Scientist: The starting design is an 86-residue minibinder against a Clp protease N-terminal domain-containing protein from Mycobacteriaceae.

The target sequence is: MFERFTDMGRRAVVISQQEARALAQKQIGPLHLLLGVLMAENGTAGPVLASLGVEPEGIRRAAVAKYGTDDVDDHELRRPGVADTEGHIPFAEETKKAMEHSLRESLGLDHTYIGTEHLVLGLLTDDSPEVGDVLAGLGAQPQAVRDAVLVRLGGDPAEP

The binder starts as: DILWDFLFYLLEAAEVNGEVASESVIRRFYDSLSPEERREIVEEFDNLDDDQKRDYARMFGASPDEEREPRRQFERFRRIFRRLAQ

Predicted structure:
């Protein structure tokens, strides 16, 4: 199961869950998924974003600023290695929609896989400008990001 | 909806812990849910129409053209959740 996802697409999703927990977030938001894409080291979308000046720390700061951490004990935030084994953190509705859009983008390109580049395309939906606004604030115009990702998808082999 | 959270819980279990989607992993997820959430996931599986099943198979399956194996997995999950809810 999850075989349509590339290894790096799956890793990006898992990292988004881990980062949301580490940042004591109540939900896994679109910025956590973008952070996971950047941190999936062998994914093809990460280098595209990095070439446009987008780095994990900038997205992490934006997630903290946007989503807040008001409901969490500082002690819990500083316990390394204590993964949340007692419950799940739900995905925000916006993140689920981004994942659905990623599938639609892949299908529209006649691709048989969902990679980190498709995840970025799904995150740049007009229905939720959150990711686009953060990228623009970091100097990476959303259209430039979309265009660069589409160029890579059109010319490159699938990521691992 | 809670079906998405379940599928991504299975993904994390596989990628981080090397766990297959056994009944014990599924029970662990189910036990983490509130009583209302337990009711909701059973209803979500029961109310899947053919289009939704196809979309899930496309997203989490190996190929758009191979729907039988993902459908068998979803039916297996549905049966397990109904059993856990009894």
């Amino acid at each position: 199961m999850f075989e349509r996802f590339t290894d790096m697409g799956r890793r990006a999703v898992v990292i988004s869950q881990q980062e949301a927990r580490a940042l004591a977030q109540k939900q896994i938001g679109p910025l956590h998924l973008l952070l996971g894409v950047l941190m999936a080291e062998n994914g093809t979308a990460g280098p595209v974003l990095a070439s446009l000046g987008v780095e994990p720390e900038g997205i992490r700061r934006a997630a903290v600023a946007k989503y807040g951490t008001d409901d969490v004990d500082d002690h819990e935030l500083r316990r390394p290695g204590v993964a949340d084994t007692e419950g799940h953190i739900p995905f925000a509705e916006e993140t689920k929609k981004a994942m659905e859009h990623s599938l639609r983008e892949s299908l529209g390109l006649d691709h048989t896989y969902i990679g980190t580049e498709h995840l970025v395309l799904g995150l740049l939906t007009d229905d939720s400008p959150e990711v686009g606004d953060v990228l623009a604030g970091l100097g990476a115009q959303p259209q430039a990001v979309r265009d660069a990702v589409l160029v890579r998808l059109g010319g490159d082999p699938a990521e691992p | 909806d809670i079906l998405w959270d379940f599928l991504f819980y299975l993904l994390e279990a596989a990628e981080v812990n090397g766990e297959v989607a056994s009944e014990s992993v599924i029970r662990r997820f189910y036990d983490s849910l509130s009583p209302e959430e337990r009711r909701e996931i059973v209803e979500e599986f029961d109310n899947l129409d053919d289009d939704q099943k196809r979309d899930y198979a496309r997203m989490f399956g190996a190929s758009p053209d191979e729907e039988r194996e993902p459908r068998r997995q979803f039916e297996r999950f549905r049966r397990i959740f109904r059993r856990l809810a009894q």

How does it sit?

Colleague: All structures and outcomes here are computed, and none has been tested experimentally. The binder's first helix lays Trp4, Phe8 and Leu11 on a hydrophobic patch that includes the target's Phe2, Val13, Phe91 and Met99. Binder Asp5, Glu12 and Glu15 form salt bridges with target Lys96, Arg21 and Arg10, respectively. The end of the binder's fourth helix pairs with the backbone of the target's N-terminal loop.

Scientist: Take serine in place of Glu15, alanine in place of Arg58 and leucine in place of Phe60. What do the originals touch?

Colleague: Glu15 meets the target's Arg10 and Val14, Arg58 makes a backbone hydrogen bond with Arg4, and Phe60 rests on Phe2 and Phe5. The mutant ranks far worse than the parent, meaning the best design so far. It has no reliable pose, and the three effects cannot be separated.

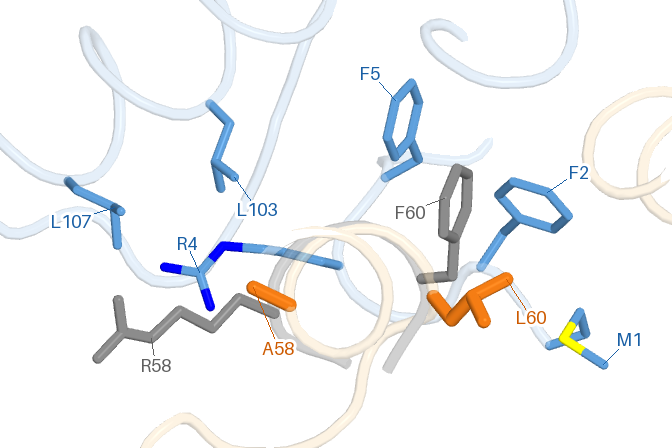
Leucine for Phe60 and alanine for Arg58 near target Phe2, Arg4 and Phe5, with old side chains gray, new ones orange and target residues blue. Here and below, any dashes link polar atoms that lie close in one sampled model; the text counts only contacts that most of the models share.

Scientist: What about just glutamine in place of Glu15, the partner of the target's Arg10?

Colleague: It ranks about the same, so the parent stays. Glutamine loses the salt bridge but still lies against Arg10 and Val14, suggesting that the charge is dispensable.

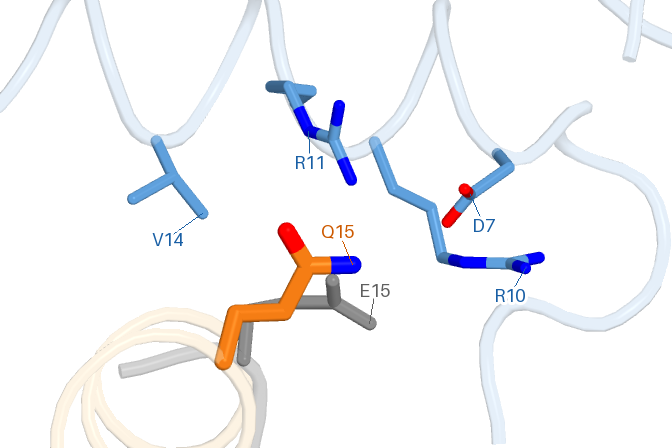
Glutamine for Glu15, beside target Arg10 and Val14.

Scientist: And phenylalanine in place of Trp4, with alanine in place of Arg58 and leucine in place of Phe60?

Colleague: Trp4 lies on the target's Lys96, Met99 and Glu100, while the other two hold its N-terminal loop. This mutant is predicted to bind far better and becomes the parent. Phe4 trades Glu100 for the target's Phe91, Ala58 touches Leu103, and Leu60 contacts Met1 and Phe2, with backbone bonds to Phe2 and Glu3. The smaller ring may fit the hydrophobic patch better, though no substitution is isolated. Since Ala58 and Leu60 are tolerated here, the earlier loss may reflect Ser15, or their pairing with Trp4.

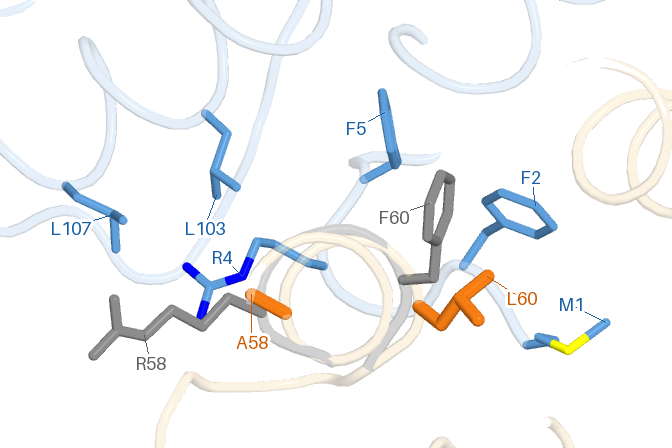
Leucine for Phe60 and alanine for Arg58, with target Met1, Phe2, Arg4 and Leu103.

Scientist: How does serine in place of Asp1 fare?

Colleague: Asp1 makes backbone hydrogen bonds with the target's Glu93 and Lys96. The ranking hardly moves, and Asp1 stays. Serine still touches Lys96, so this terminal position seems permissive.

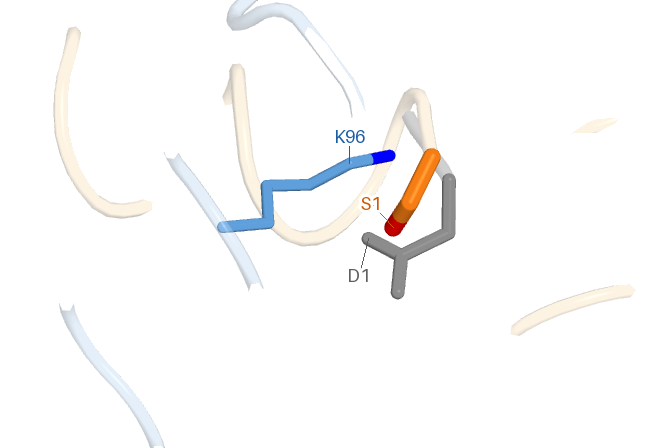
Serine for Asp1, next to target Lys96.

Scientist: And threonine in place of Ala62?

Colleague: Ala62 only grazes the target's Arg4. The calculation has no real preference, so the parent stands. Threonine merely brushes the target's Glu3, apparently adding little.

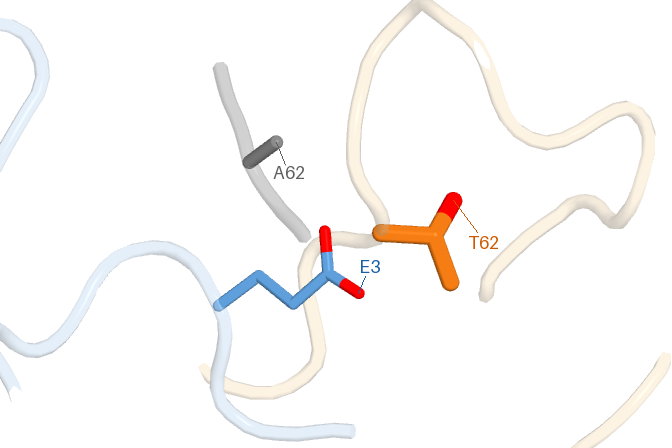
Threonine for Ala62 near target Glu3, with the old binder laid onto the new pose.

Scientist: Consider isoleucine in place of Leu11, aspartate in place of Glu37 and valine in place of Phe77.

Colleague: Leu11 nestles among the target's Phe2, Arg10, Val13 and Val14, while Glu37 skims His88 and Phe77 skims Met1. The mutant is strongly disfavored by the calculation, with no dependable pose. I suspect isoleucine, whose branching next to the backbone could spoil a close fit, but it is not tested alone.

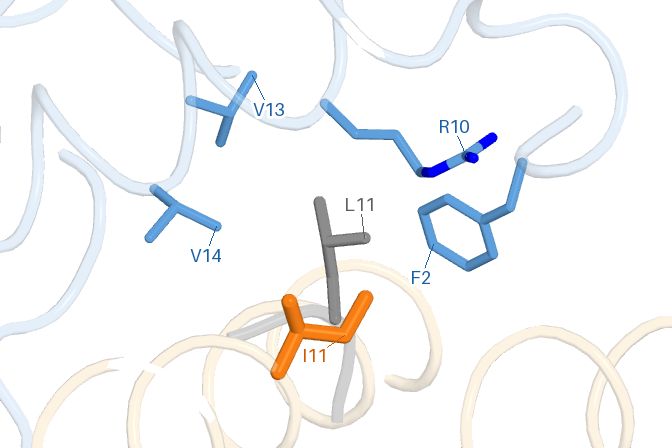
Isoleucine for Leu11, among target Phe2, Arg10, Val13 and Val14.

Scientist: What does valine in place of Gly61 do?

Colleague: That loop glycine has only faint contact with the target's Glu3 and Arg4. The mutant ranks better and is carried forward. Val61 makes a backbone hydrogen bond with Arg4. Elsewhere, binder Ser32 bonds to the backbone of target His88 and Asp1 forms a salt bridge with Lys96, though contacts with Leu103 go. Valine may restrict a flexible loop to a useful shape.

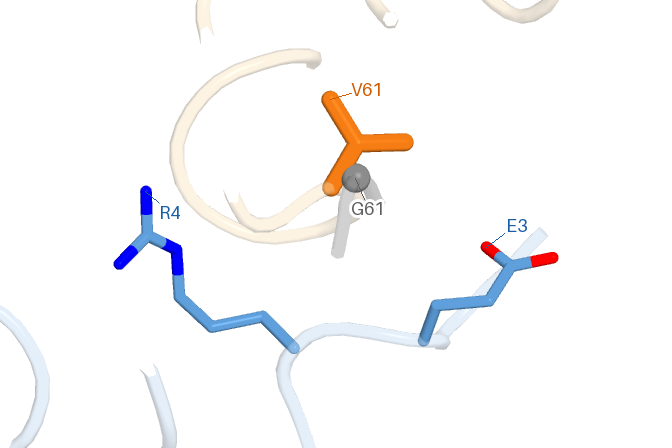
Valine for Gly61, beside target Glu3 and Arg4.

Scientist: Suppose we have glycine in place of Phe8, threonine in place of Ala62 and aspartate in place of Gln73.

Colleague: Phe8 sits among the target's Phe2, Phe5, Val13, Phe91 and Met99. Ala62 now has a backbone bond with Arg4, and Gln73 has no lasting contact. Predicted binding is far worse. The pose shifts, Thr62 meets the target's Arg10, and Gly8 keeps only a backbone bond with Gln17. Emptying the hydrophobic pocket is the likeliest cause, and glycine also tends to weaken helices.

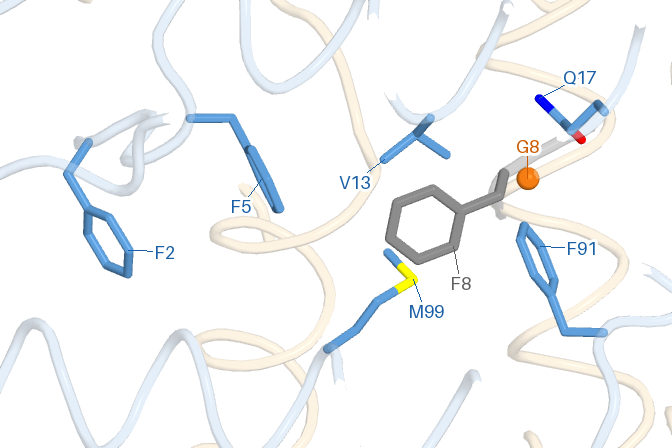
Glycine for Phe8, amid target Phe2, Phe5, Val13, Phe91 and Met99.

Scientist: How about isoleucine in place of both Val16 and Asn17, with lysine in place of Phe29?

Colleague: Val16 lightly touches the target's Val14 and Gln18, Asn17 has no consistent partner, and Phe29 leans on His88. This ranks far worse, and no convincing pose emerges. Losing the ring against His88 could matter, but the isoleucines may contribute.

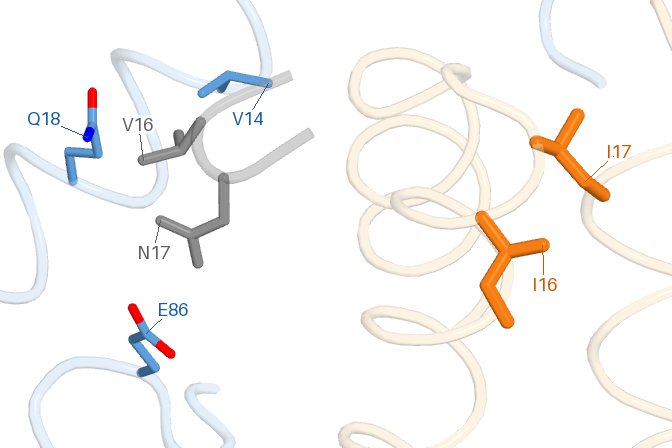
Isoleucines for Val16 and Asn17, laid onto the parent's pose near target Val14, Gln18 and Glu86.

Scientist: Take leucine in place of Met59, threonine in place of Ala62 and phenylalanine in place of Pro70.

Colleague: Met59 touches the target's Phe5, Met99 and Glu100, Ala62 bonds to Arg4, and Pro70 makes no regular contact. The mutant is favored by the calculation and becomes the parent. Leu59 keeps only Phe5, Thr62 lies against Arg4, and Phe70 reaches Met1. Binder Glu66 also comes close to the like-charged target Glu3. Threonine alone made no difference in an earlier parent, so Leu59 or the new hydrophobic contact at Phe70 may account for the gain.

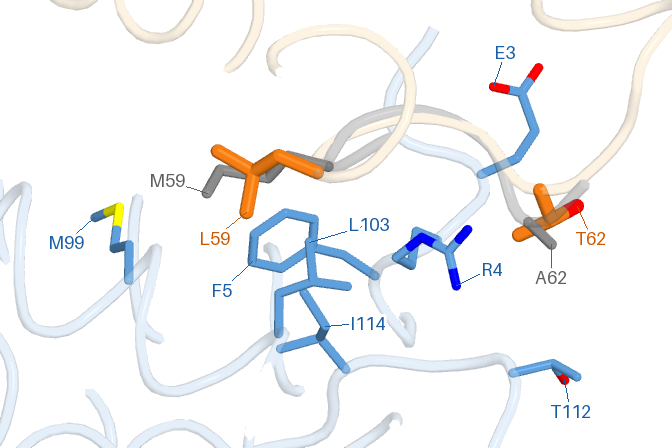
Leucine for Met59 and threonine for Ala62, with target Glu3, Arg4, Phe5 and Met99.

Scientist: What about lysine in place of Asp1, arginine in place of Phe8 and valine in place of Leu59?

Colleague: Asp1 pairs with the target's Lys96, Phe8 fills the pocket, and Leu59 touches Phe5. The mutant is predicted to bind far worse and lacks a trustworthy pose. Burying arginine among hydrophobic groups is probably costly, and Lys1 could also repel Lys96.

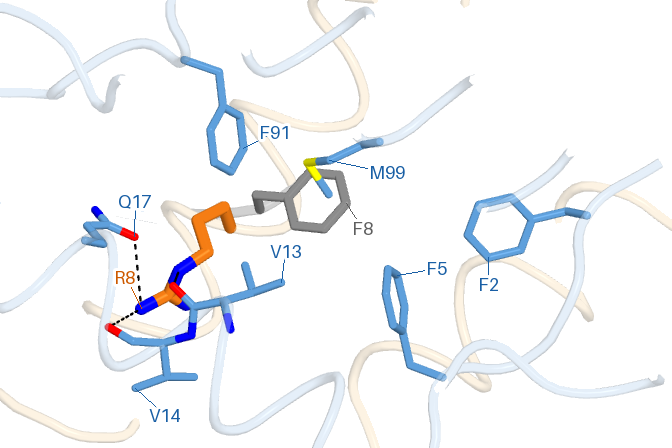
Arginine for Phe8, among target Phe2, Phe5, Val13, Phe91 and Met99.

Scientist: And serine in place of Val16, which just reaches the target's Val14 and Gln18?

Colleague: It ranks level with the parent and is not kept. Serine gains a hydrogen bond to Gln18, but at an edge, such a bond may simply replace one with water.

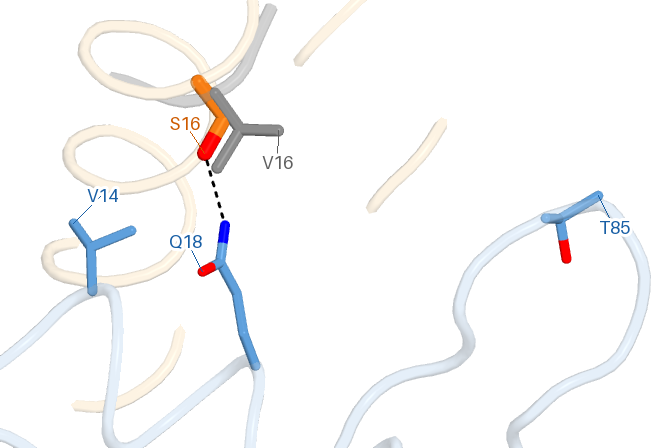
Serine for Val16, near target Val14 and Gln18.

Scientist: Consider phenylalanine in place of Leu11, glutamine in place of Glu12 and tryptophan in place of Phe77.

Colleague: Leu11 lies between the target's Phe2 and the helix carrying Val13, Glu12 meets Gln17 and Arg21, and Phe77 rests on Met1. The mutant ranks worse. Phe11 adds the target's Phe5, but binder Phe8 loses Phe2. Gln12 hydrogen bonds to Gln17 without the Arg21 salt bridge, and Trp77 stays on Met1. Hydrogen bonds to the target's His88 also disappear. Crowding, the missing charge, or both could explain the decline.

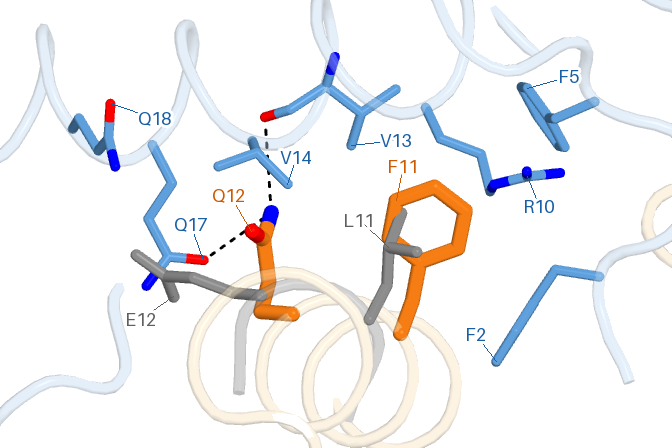
Phenylalanine for Leu11 and glutamine for Glu12, with target Phe2, Phe5, Val13 and Gln17.

Scientist: What happens with tryptophan in place of Phe8, in the hydrophobic pocket?

Colleague: Predicted binding is about unchanged, so Phe8 remains. Tryptophan keeps the same partners, while binder Glu12 and Val16 gain the target's Gln18, Leu11 loses Val13, and Glu15 loses its salt bridge. The pocket seems to accept either aromatic ring.

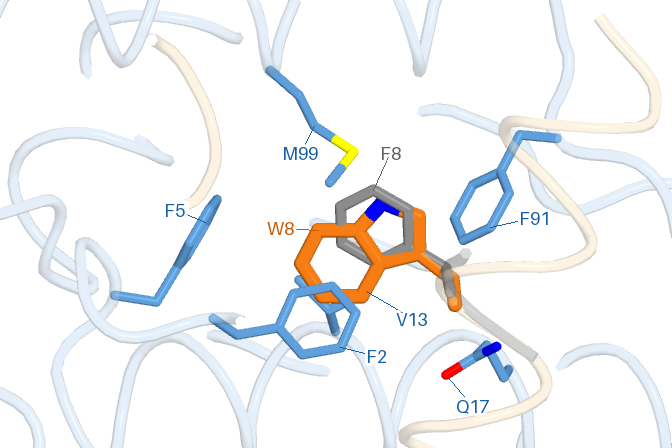
Tryptophan for Phe8, amid target Phe2, Phe5, Val13, Phe91 and Met99.

Scientist: And methionine in place of Asp5?

Colleague: Asp5 hydrogen bonds to the target's His88 and the Phe91 backbone, touches Pro90, and pairs with Lys96. The calculation strongly disfavors this single substitution and finds no reliable pose. Methionine cannot reproduce that polar network, which likely anchors the helix.

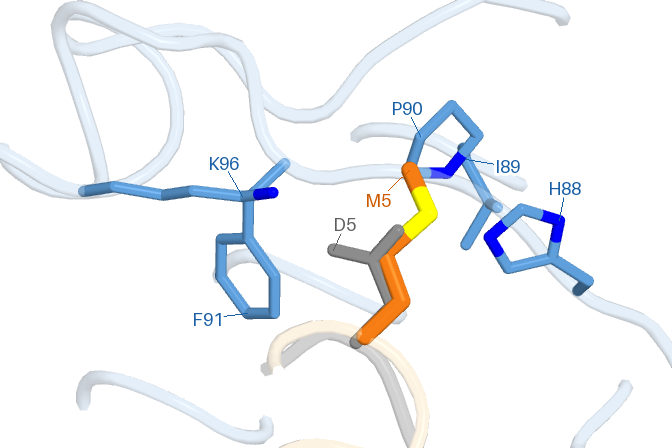
Methionine for Asp5, laid onto the parent's pose beside target His88, Pro90, Phe91 and Lys96.

Scientist: Take leucine in place of Arg28, valine in place of Ala58 and lysine in place of Leu59.

Colleague: Arg28 lies against the target's Glu86, Ala58 has its backbone bond with Arg4, and Leu59 touches Phe5. The mutant ranks far worse, with its placement uncertain. Lysine against a hydrophobic surface is a plausible cause, although the other two may share the blame.

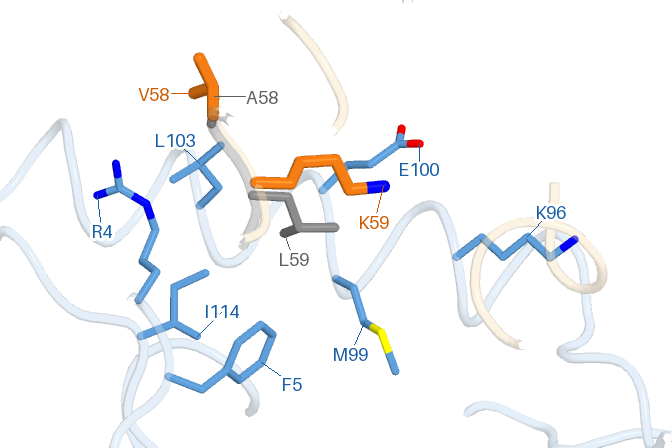
Lysine for Leu59 and valine for Ala58, laid onto the parent's pose near target Arg4, Phe5 and Met99.

Scientist: What about glycine in place of Ala58, with its bond to the target's Arg4?

Colleague: It ranks much like the parent, which is retained. The backbone bond survives, so the methyl group seems to matter little.

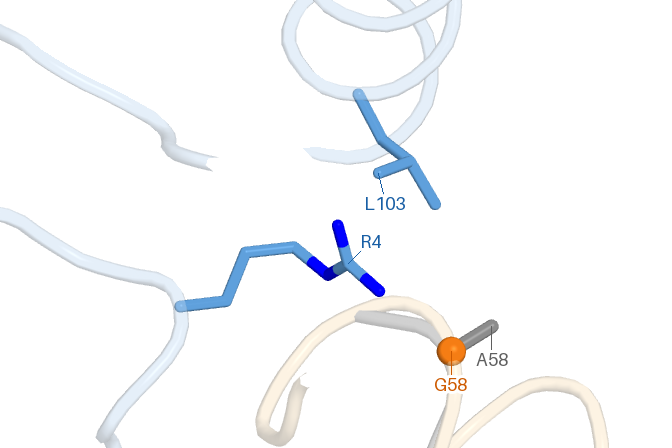
Glycine for Ala58, near target Arg4 and Leu103.

Scientist: Which design is best overall?

Colleague: The one carrying Phe4, Ala58, Leu59, Leu60, Val61, Thr62 and Phe70. It ranks far better than the start, and its interface is predicted with confidence.

Its sequence is: DILFDFLFYLLEAAEVNGEVASESVIRRFYDSLSPEERREIVEEFDNLDDDQKRDYAALLVTSPDEEREFRRQFERFRRIFRRLAQ

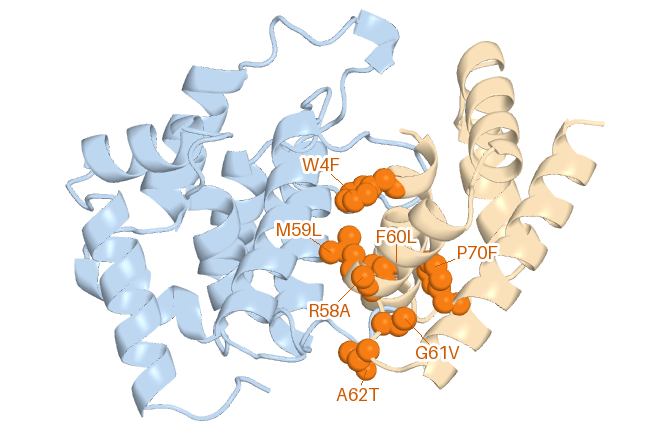
The final complex, with the target pale blue, the binder pale orange and the changed side chains as orange spheres.

Scientist: So what does this target want from a binder?

Colleague: The predictions favor a helix with Phe4, an aromatic ring at position 8 and Leu11 on the target's hydrophobic patch, beside Asp5, which ties into His88, Phe91 and Lys96. They also favor backbone pairing with the target's N-terminal loop through Ala58, Leu60 and Val61, with Leu59 on its Phe5 and Phe70 on its Met1. Binder positions 1, 15, 16 and 58 tolerate some modest changes.

The clearest thing to avoid is a hydrophobic replacement for Asp5. On weaker evidence, from combined substitutions, the predictions also disfavor glycine or arginine at position 8, isoleucine or phenylalanine at 11, lysine at 29 or 59, and removing the charge of Glu12.